The target is an FeS cluster biogenesis domain-containing protein from the Terrabacteria group.

Target sequence: MIWGVKLITITETAAGKLKGILDEEGQPEAALRVIVVPSGQGAQYMLALEDAPKSDDLVLSENGVRVVVDTDSLPLLDGAEIDYADSLDRSGFVISNPNIAPTGGGCACGGNCGCGAAH

Starting antibody Fv, numbered sequentially along each chain: VH: QVQLVQSGAEVKKPGASVKVSCKASGYTFTYQRINWMRQAPGQGLEWMGWIYAETGRTTYADKFQGRVTFTLDTSISTAYMELSRLRSDDTAVYYCARGDLRHPMNEYALVIWGQGTLVTVSS VL: DVVMTQSPLSLPVTLGQPASISCRSSQSLLNSTGMNELHWYLQKPGQSPQLLIYLASYRASGVPDRFSGSGSGTDFTLKISRVEAEDVGVYYCMQTDQSPYTFGQGTKLEIK

Co-folded model of the target and the binder:
Amino acid sequence: MIWGVKLITITETAAGKLKGILDEEGQPEAALRVIVVPSGQGAQYMLALEDAPKSDDLVLSENGVRVVVDTDSLPLLDGAEIDYADSLDRSGFVISNPNIAPTGGGCACGGNCGCGAAH
Amino acid sequence: QVQLVQSGAEVKKPGASVKVSCKASGYTFTYQRINWMRQAPGQGLEWMGWIYAETGRTTYADKFQGRVTFTLDTSISTAYMELSRLRSDDTAVYYCARGDLRHPMNEYALVIWGQGTLVTVSS
Amino acid sequence: DVVMTQSPLSLPVTLGQPASISCRSSQSLLNSTGMNELHWYLQKPGQSPQLLIYLASYRASGVPDRFSGSGSGTDFTLKISRVEAEDVGVYYCMQTDQSPYTFGQGTKLEIK
């Protein structure tokens, strides 16, 4: 029973970009691993393509892609969202989690937080 | 396995143009930025700009604005850098480079570099 | 433009000893998601640059664990815990927070 745990999500926009990347890399079966990096008072997130999830990984399917997380990281990923920001000067994948303060002390994500440009 | 292979060395006179090619092998490059850098003899690295293959959008460092043009031929997975009105201080090794799509949030760290193209501008 | 200042510019090191290279930016390199847009490269003699560290502290694939990066904001450090002969070359920091992207002047590491 996982009632009360908000799982990590990926937007339709980000999933579409990921599918294109997977096809271009010749890796349509690969998943997107979310890496939780300890930093100061909270956590930072990074993304990597995952060819072979471990048997004890959590694998989530959303918007036609698979997202993989280590099960021990779930409390740090509760409510996180993977999106894709696209602006004239800069584009890229972003991860936001309004329930966890960003590392580096630049932004607190407890309310009206502007840390992620595209969520 | 992924490589960026650049065109060969060139010798040019002042006032001419040069067009350096950068061919990707093992990939198409729709979702990649191709960055261009140069390095004058005995000097450090200088970023010239990038082209985003999906959209054709370009960003040029102000120093090169108006003299440099980045283009793509996606049918042969090749990017081009053309530098016009060459001067002797444009003598440098020119590099193309890109990020690693296997780490999507790390698009701006340059993981794969071409071998470099020496352009010599002499009167 | 963001000015990147490396020190030292010349770094003679005895084999097996640690080395440390500083990179300071004229403004913060924290992006809107809290990541430092600072990368370290090594250019070995006669070769293209190769990525060592990305986003200030993450080791690129295949880079030995004797290389580490640290710092945030404006002050960054590359450390080599034990210098080996293949570490000879010029080390560059690069910022990708603001266009134009800029490199430090380079630090030439030599075995003395």

All structures and binding effects here are computed predictions, not measurements.

Trial 1. Light-chain Met35 rests against target Gln44 and Met46. What does M35N do?

Prediction: Computed binding goes up, and this variant becomes the parent for subsequent mutations. Asn35 hydrogen-bonds to target Gln44 and the Tyr45 backbone, while light-chain Thr33 gains a backbone bond to that tyrosine. A short amide seems to suit this strand's polar groups.

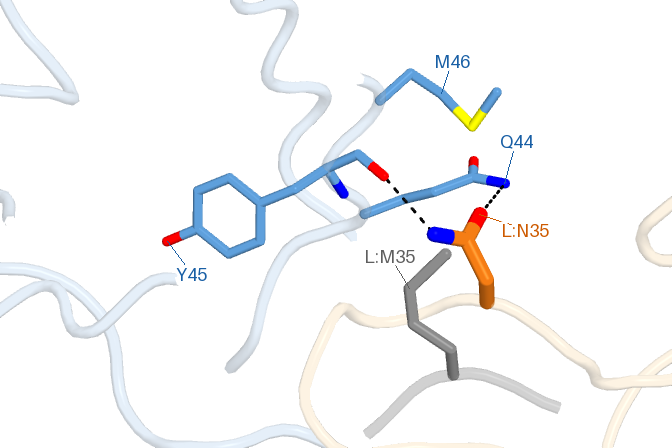
Light-chain M35N, old side chain gray and new orange, with target Gln44, Tyr45 and Met46 in blue. Here and below, any dashes link polar atoms that lie close in one sampled model; some don't hold up in repeat predictions, and the text doesn't count them.

Trial 2. Heavy-chain Arg57 forms a salt bridge with target Asp86, heavy-chain Leu101 lies against target Glu24 and Glu25, and heavy-chain Glu107 grazes target Tyr84. How do R57K, L101G and E107F fare together?

Prediction: They rank far worse, and the parent stays. No reliable pose emerges, and no single mutation can be blamed.

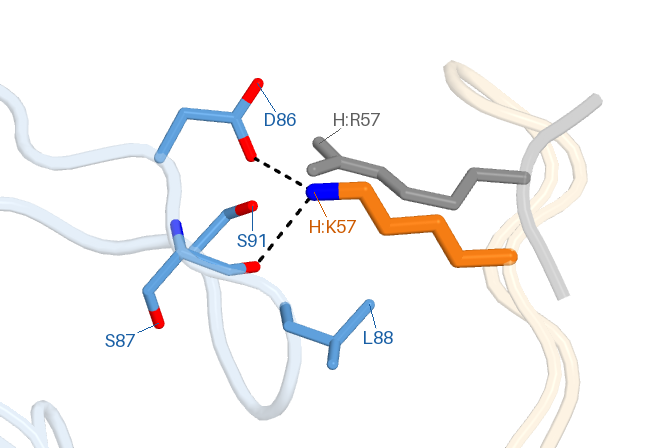
Heavy-chain R57K near target Asp86 and Ser87.

Trial 3. The backbone of light-chain Thr96 hydrogen-bonds to target Arg90. What follows from T96D?

Prediction: It scores below the parent and is dropped. Asp96 keeps that bond and adds a salt bridge to Arg90, but light-chain Asn35 loses its bond to target Gln44, which may outweigh the gain.

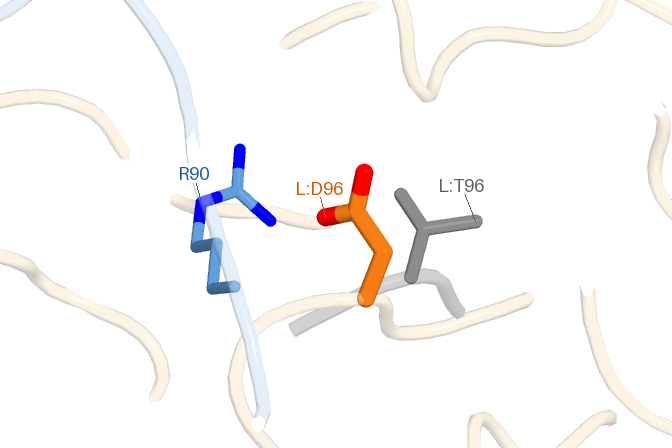
Light-chain T96D beside target Arg90.

Trial 4. Heavy-chain Met105 nestles among target Tyr45, Met46, Leu47, Phe93 and Ile95, while light-chain Asn35 and Tyr58 bond to target Gln44. What about heavy-chain M105Y with light-chain N35F and Y58F?

Prediction: The calculation strongly disfavors the set, which is discarded. Crowding and lost hydrogen-bonding groups are plausible causes, but there is no trustworthy structure to check.

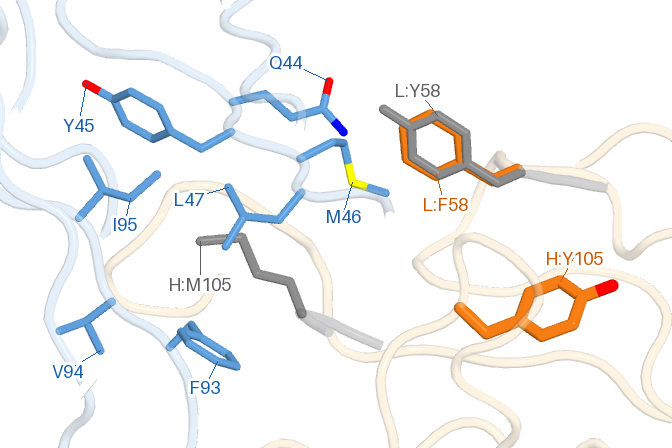
Heavy-chain M105Y and light-chain Y58F, overlaid on the parent's pose, near target Gln44, Met46 and Phe93.

Trial 5. Heavy-chain Phe29 only brushes target Glu24. Does F29Y matter?

Prediction: Computed binding is about unchanged, so Phe29 stays. Tyrosine makes the same faint contact, its hydroxyl apparently adding little.

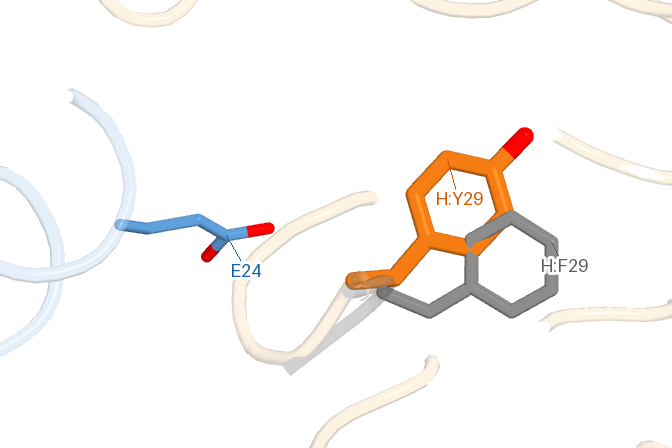
Heavy-chain F29Y beside target Glu24.

Trial 6. Light-chain Asp97 has marginal contact with target Arg90. How does D97L compare?

Prediction: It ranks better and becomes the parent. Leucine is equally peripheral, and heavy-chain Arg102 loses a salt bridge to target Asp51, so the contacts do not explain the gain.

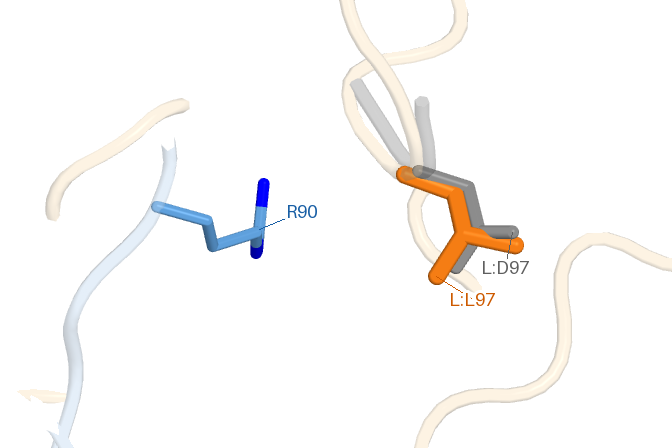
Light-chain D97L near target Arg90.

Trial 7. Heavy-chain Tyr31 leans on target Gly20 and Glu24, heavy-chain Gln32 skims the same helix, and heavy-chain Glu107 grazes target Tyr84. What do Y31H, Q32H and E107D bring?

Prediction: Computed binding goes down, and the parent stands. His32 bonds to target Glu24, but His31 retains only target Gly20, and Asp107 has no lasting contact. Heavy-chain residues 29 to 31 lose their backbone bonds to Glu24, suggesting a looser hold on the helix.

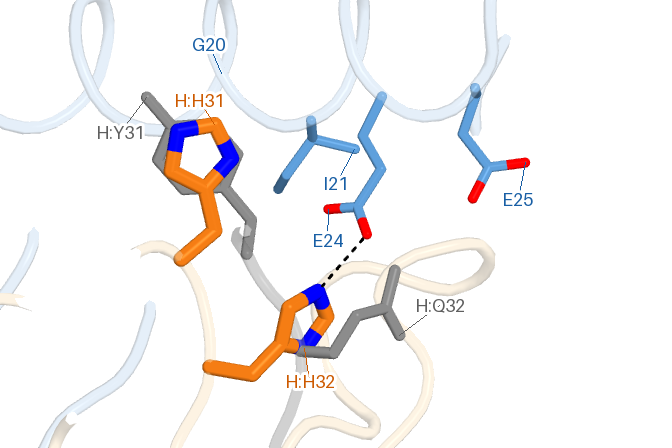
Heavy-chain Y31H and Q32H with target Gly20, Ile21, Glu24 and Glu25.

Trial 8. Heavy-chain Tyr108 lies against target Arg90 and bonds to the target's Ser91 backbone. What happens with Y108H?

Prediction: By the model, the variant is less likely to bind, so Tyr108 stays. Histidine preserves the bond but loses the packing, probably because its smaller ring covers less of the arginine.

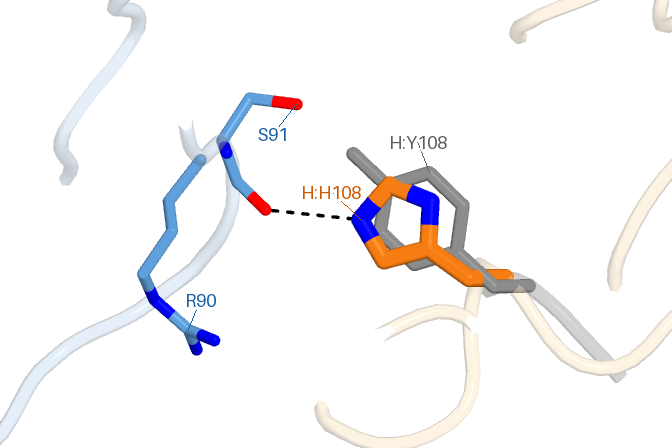
Heavy-chain Y108H beside target Arg90 and Ser91.

Trial 9. Heavy-chain Leu101 contacts target Ile21, Glu24 and Glu25. Light-chain Asn35 bonds to target Gln44 and Tyr45, and light-chain Glu37 pairs with target Arg90. How does heavy-chain L101K fare with light-chain N35M and E37Y?

Prediction: The combination scores far below the parent and is dropped. Its placement is uncertain, though removing the amide and the salt-bridging carboxylate could both contribute.

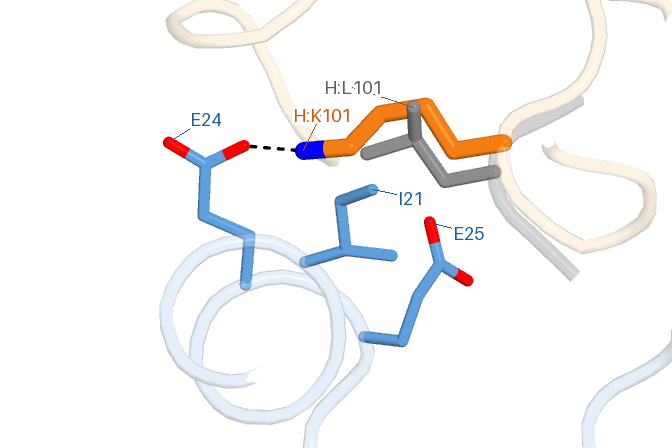
Heavy-chain L101K near target Ile21, Glu24 and Glu25.

Trial 10. Light-chain Asn35 bonds to target Gln44 and the Tyr45 backbone. What does N35M do alone?

Prediction: It ranks worse, so Asn35 remains. Methionine rests on Gln44 without those bonds, and light-chain Thr33 loses its backbone pairing with target Tyr45. As in trial 1, the amide appears to align this loop with the strand.

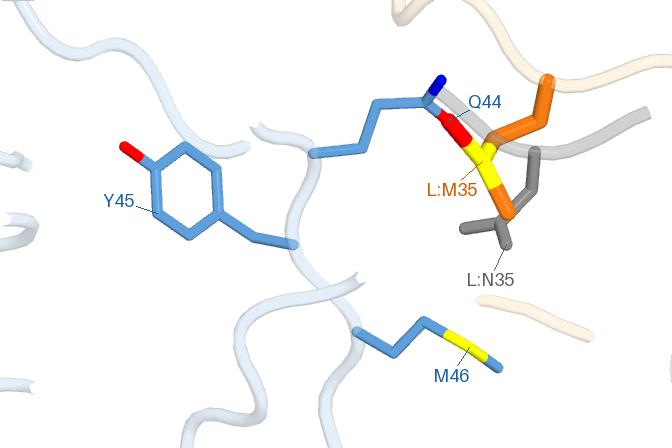
Light-chain N35M with target Gln44, Tyr45 and Met46.

Trial 11. Heavy-chain Arg33 bonds to target Ser91, heavy-chain Glu54 forms a salt bridge with target Lys17, and light-chain Tyr58 meets target Gln44 and Met46. What comes of heavy-chain R33N and E54G plus light-chain Y58S?

Prediction: Computed binding falls sharply, and the parent is retained. The shorter residues may no longer reach their partners, although no dependable pose confirms this.

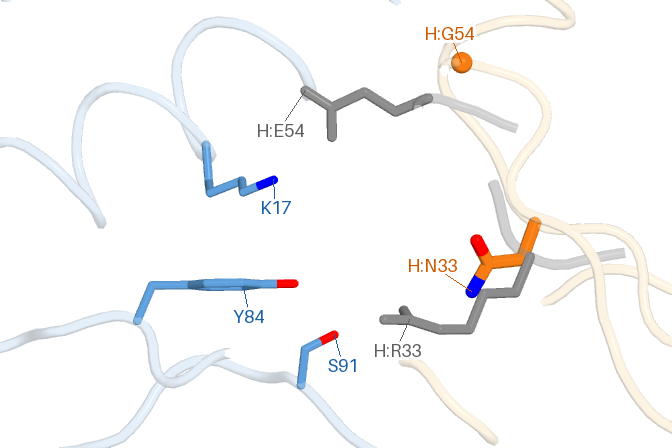
Heavy-chain R33N and E54G, overlaid on the parent's pose, near target Lys17, Tyr84 and Ser91.

Trial 12. Heavy-chain Gln32 skims target Glu24 and Glu25, heavy-chain Pro104 sits on target Leu47, Ala48 and Phe93, and light-chain Thr33 pairs with the target's Tyr45 backbone. How do heavy-chain Q32S and P104I with light-chain T33N compare?

Prediction: The calculation favors them, and all carry forward. Asn33 keeps the pairing and adds bonds to the backbones of target Phe93 and Ile95. Ser32 has no persistent contact and Ile104 only brushes target Met46, so Asn33 is a plausible contributor, though untested alone.

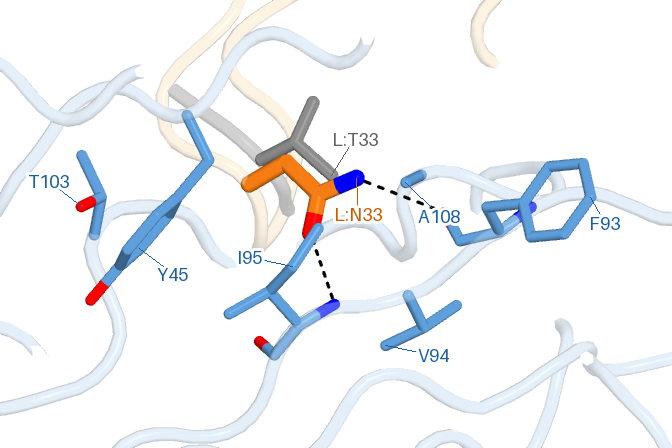
Light-chain T33N among target Tyr45, Phe93 and Ile95.

Trial 13. Heavy-chain Arg102 lies against target Glu25 and forms a salt bridge with it. What does R102Y change?

Prediction: The variant ranks worse and is set aside. Tyrosine contacts target Glu25 and Gln27 but offers no positive charge. Heavy-chain Met105 also loses contact with target Leu49 and Phe93, so both charge and packing may matter.

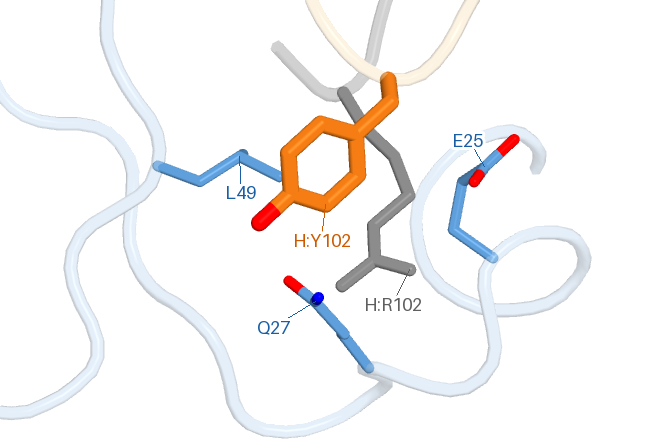
Heavy-chain R102Y near target Glu25, Gln27 and Leu49.

Trial 14. Heavy-chain Thr28 bonds to target Glu24, heavy-chain Ile104 brushes target Met46, and light-chain Leu97 now rests on target Gly106. What about heavy-chain T28S and I104L with light-chain L97F?

Prediction: This variant scores above the parent and replaces it. Ser28 bonds to target Glu25, Phe97 makes only glancing contacts, and Leu104 settles among target Leu18, Ile21, Leu47 and Phe93. Leucine's shape may fit this hydrophobic patch better, but the mutations' effects cannot be separated.

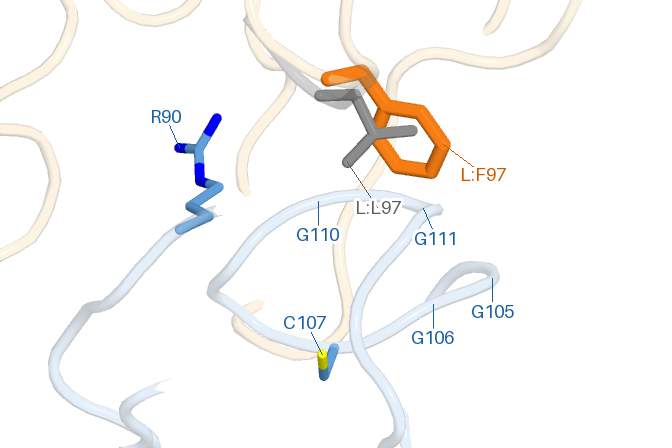
Light-chain L97F near target Arg90, Gly105, Gly106 and Gly111.

Trial 15. Heavy-chain Tyr52 bonds to target Lys17, light-chain Asn35 bonds to target Gln44 and Tyr45, and light-chain Phe97 grazes target Arg90. What results from heavy-chain Y52H with light-chain N35D and F97M?

Prediction: By the model, this variant is far less likely to bind, and it is dropped. His52 merely skims target Ser91, and Met97 remains peripheral. Asp35 keeps the Gln44 bond but loses the one to the Tyr45 backbone, perhaps because a carboxylate cannot donate a hydrogen bond. Either lost bond could contribute.

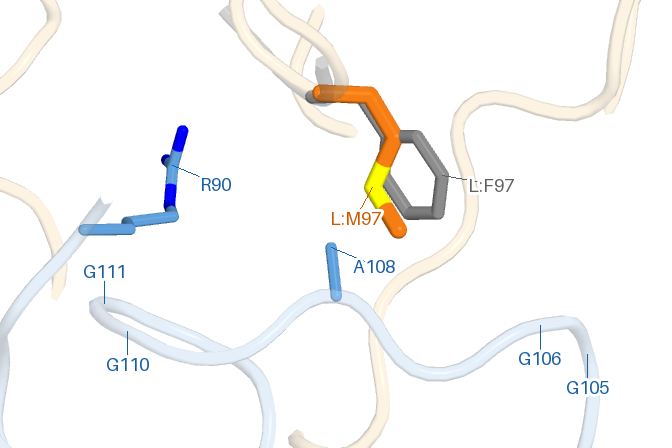
Light-chain F97M near target Arg90, Gly105 and Gly111.

Trial 16. Heavy-chain Leu101 rests against target Glu25. How does L101V fare?

Prediction: It ranks about level with the parent, which stays. Valine contacts target Ile21 as well as Glu25, while heavy-chain Leu104 loses Ile21, possibly an even trade.

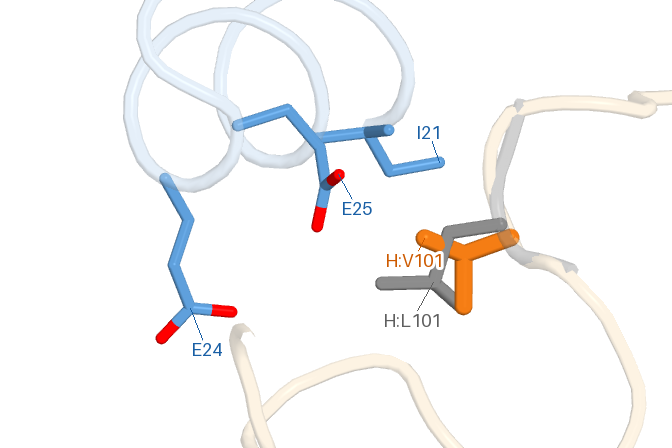
Heavy-chain L101V beside target Ile21, Glu24 and Glu25.

The best design overall comes from trial 14. Relative to the start, it carries heavy-chain T28S, Q32S and P104L and light-chain T33N, M35N and D97F. It ranks far better than the start, with moderate confidence in its predicted interface.

Final sequence: VH: QVQLVQSGAEVKKPGASVKVSCKASGYSFTYSRINWMRQAPGQGLEWMGWIYAETGRTTYADKFQGRVTFTLDTSISTAYMELSRLRSDDTAVYYCARGDLRHLMNEYALVIWGQGTLVTVSS VL: DVVMTQSPLSLPVTLGQPASISCRSSQSLLNSNGNNELHWYLQKPGQSPQLLIYLASYRASGVPDRFSGSGSGTDFTLKISRVEAEDVGVYYCMQTFQSPYTFGQGTKLEIK

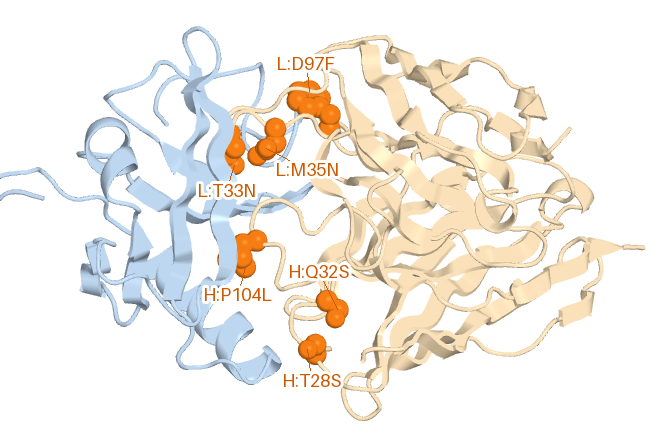
The final complex, target pale blue and binder pale orange, with side chains that differ from the start as orange spheres.

Against this target, the predictions favor a hydrophobic center bordered by polar contacts. Heavy-chain Leu104 and Met105 supply nonpolar side chains for the patch around target Leu47, while short amides at light-chain 33 and 35 bond to the target's strand backbones. The favored design also matches charges: heavy-chain Glu54 with target Lys17, heavy-chain Arg57 with target Asp86, and light-chain Glu37 with target Arg90. These pairs change only in combined trials, so their individual worth is uncertain.

Single mutations give the clearest guidance. They favor asparagine over methionine at light-chain 35, leucine over aspartate at light-chain 97, arginine over tyrosine at heavy-chain 102, and tyrosine over histidine at heavy-chain 108. Heavy-chain 29 and 101 tolerate the conservative swaps tried. The predictions argue against loosening the heavy-chain backbone's hold on target Glu24, and against aspartate at light-chain 96, even though it adds a salt bridge.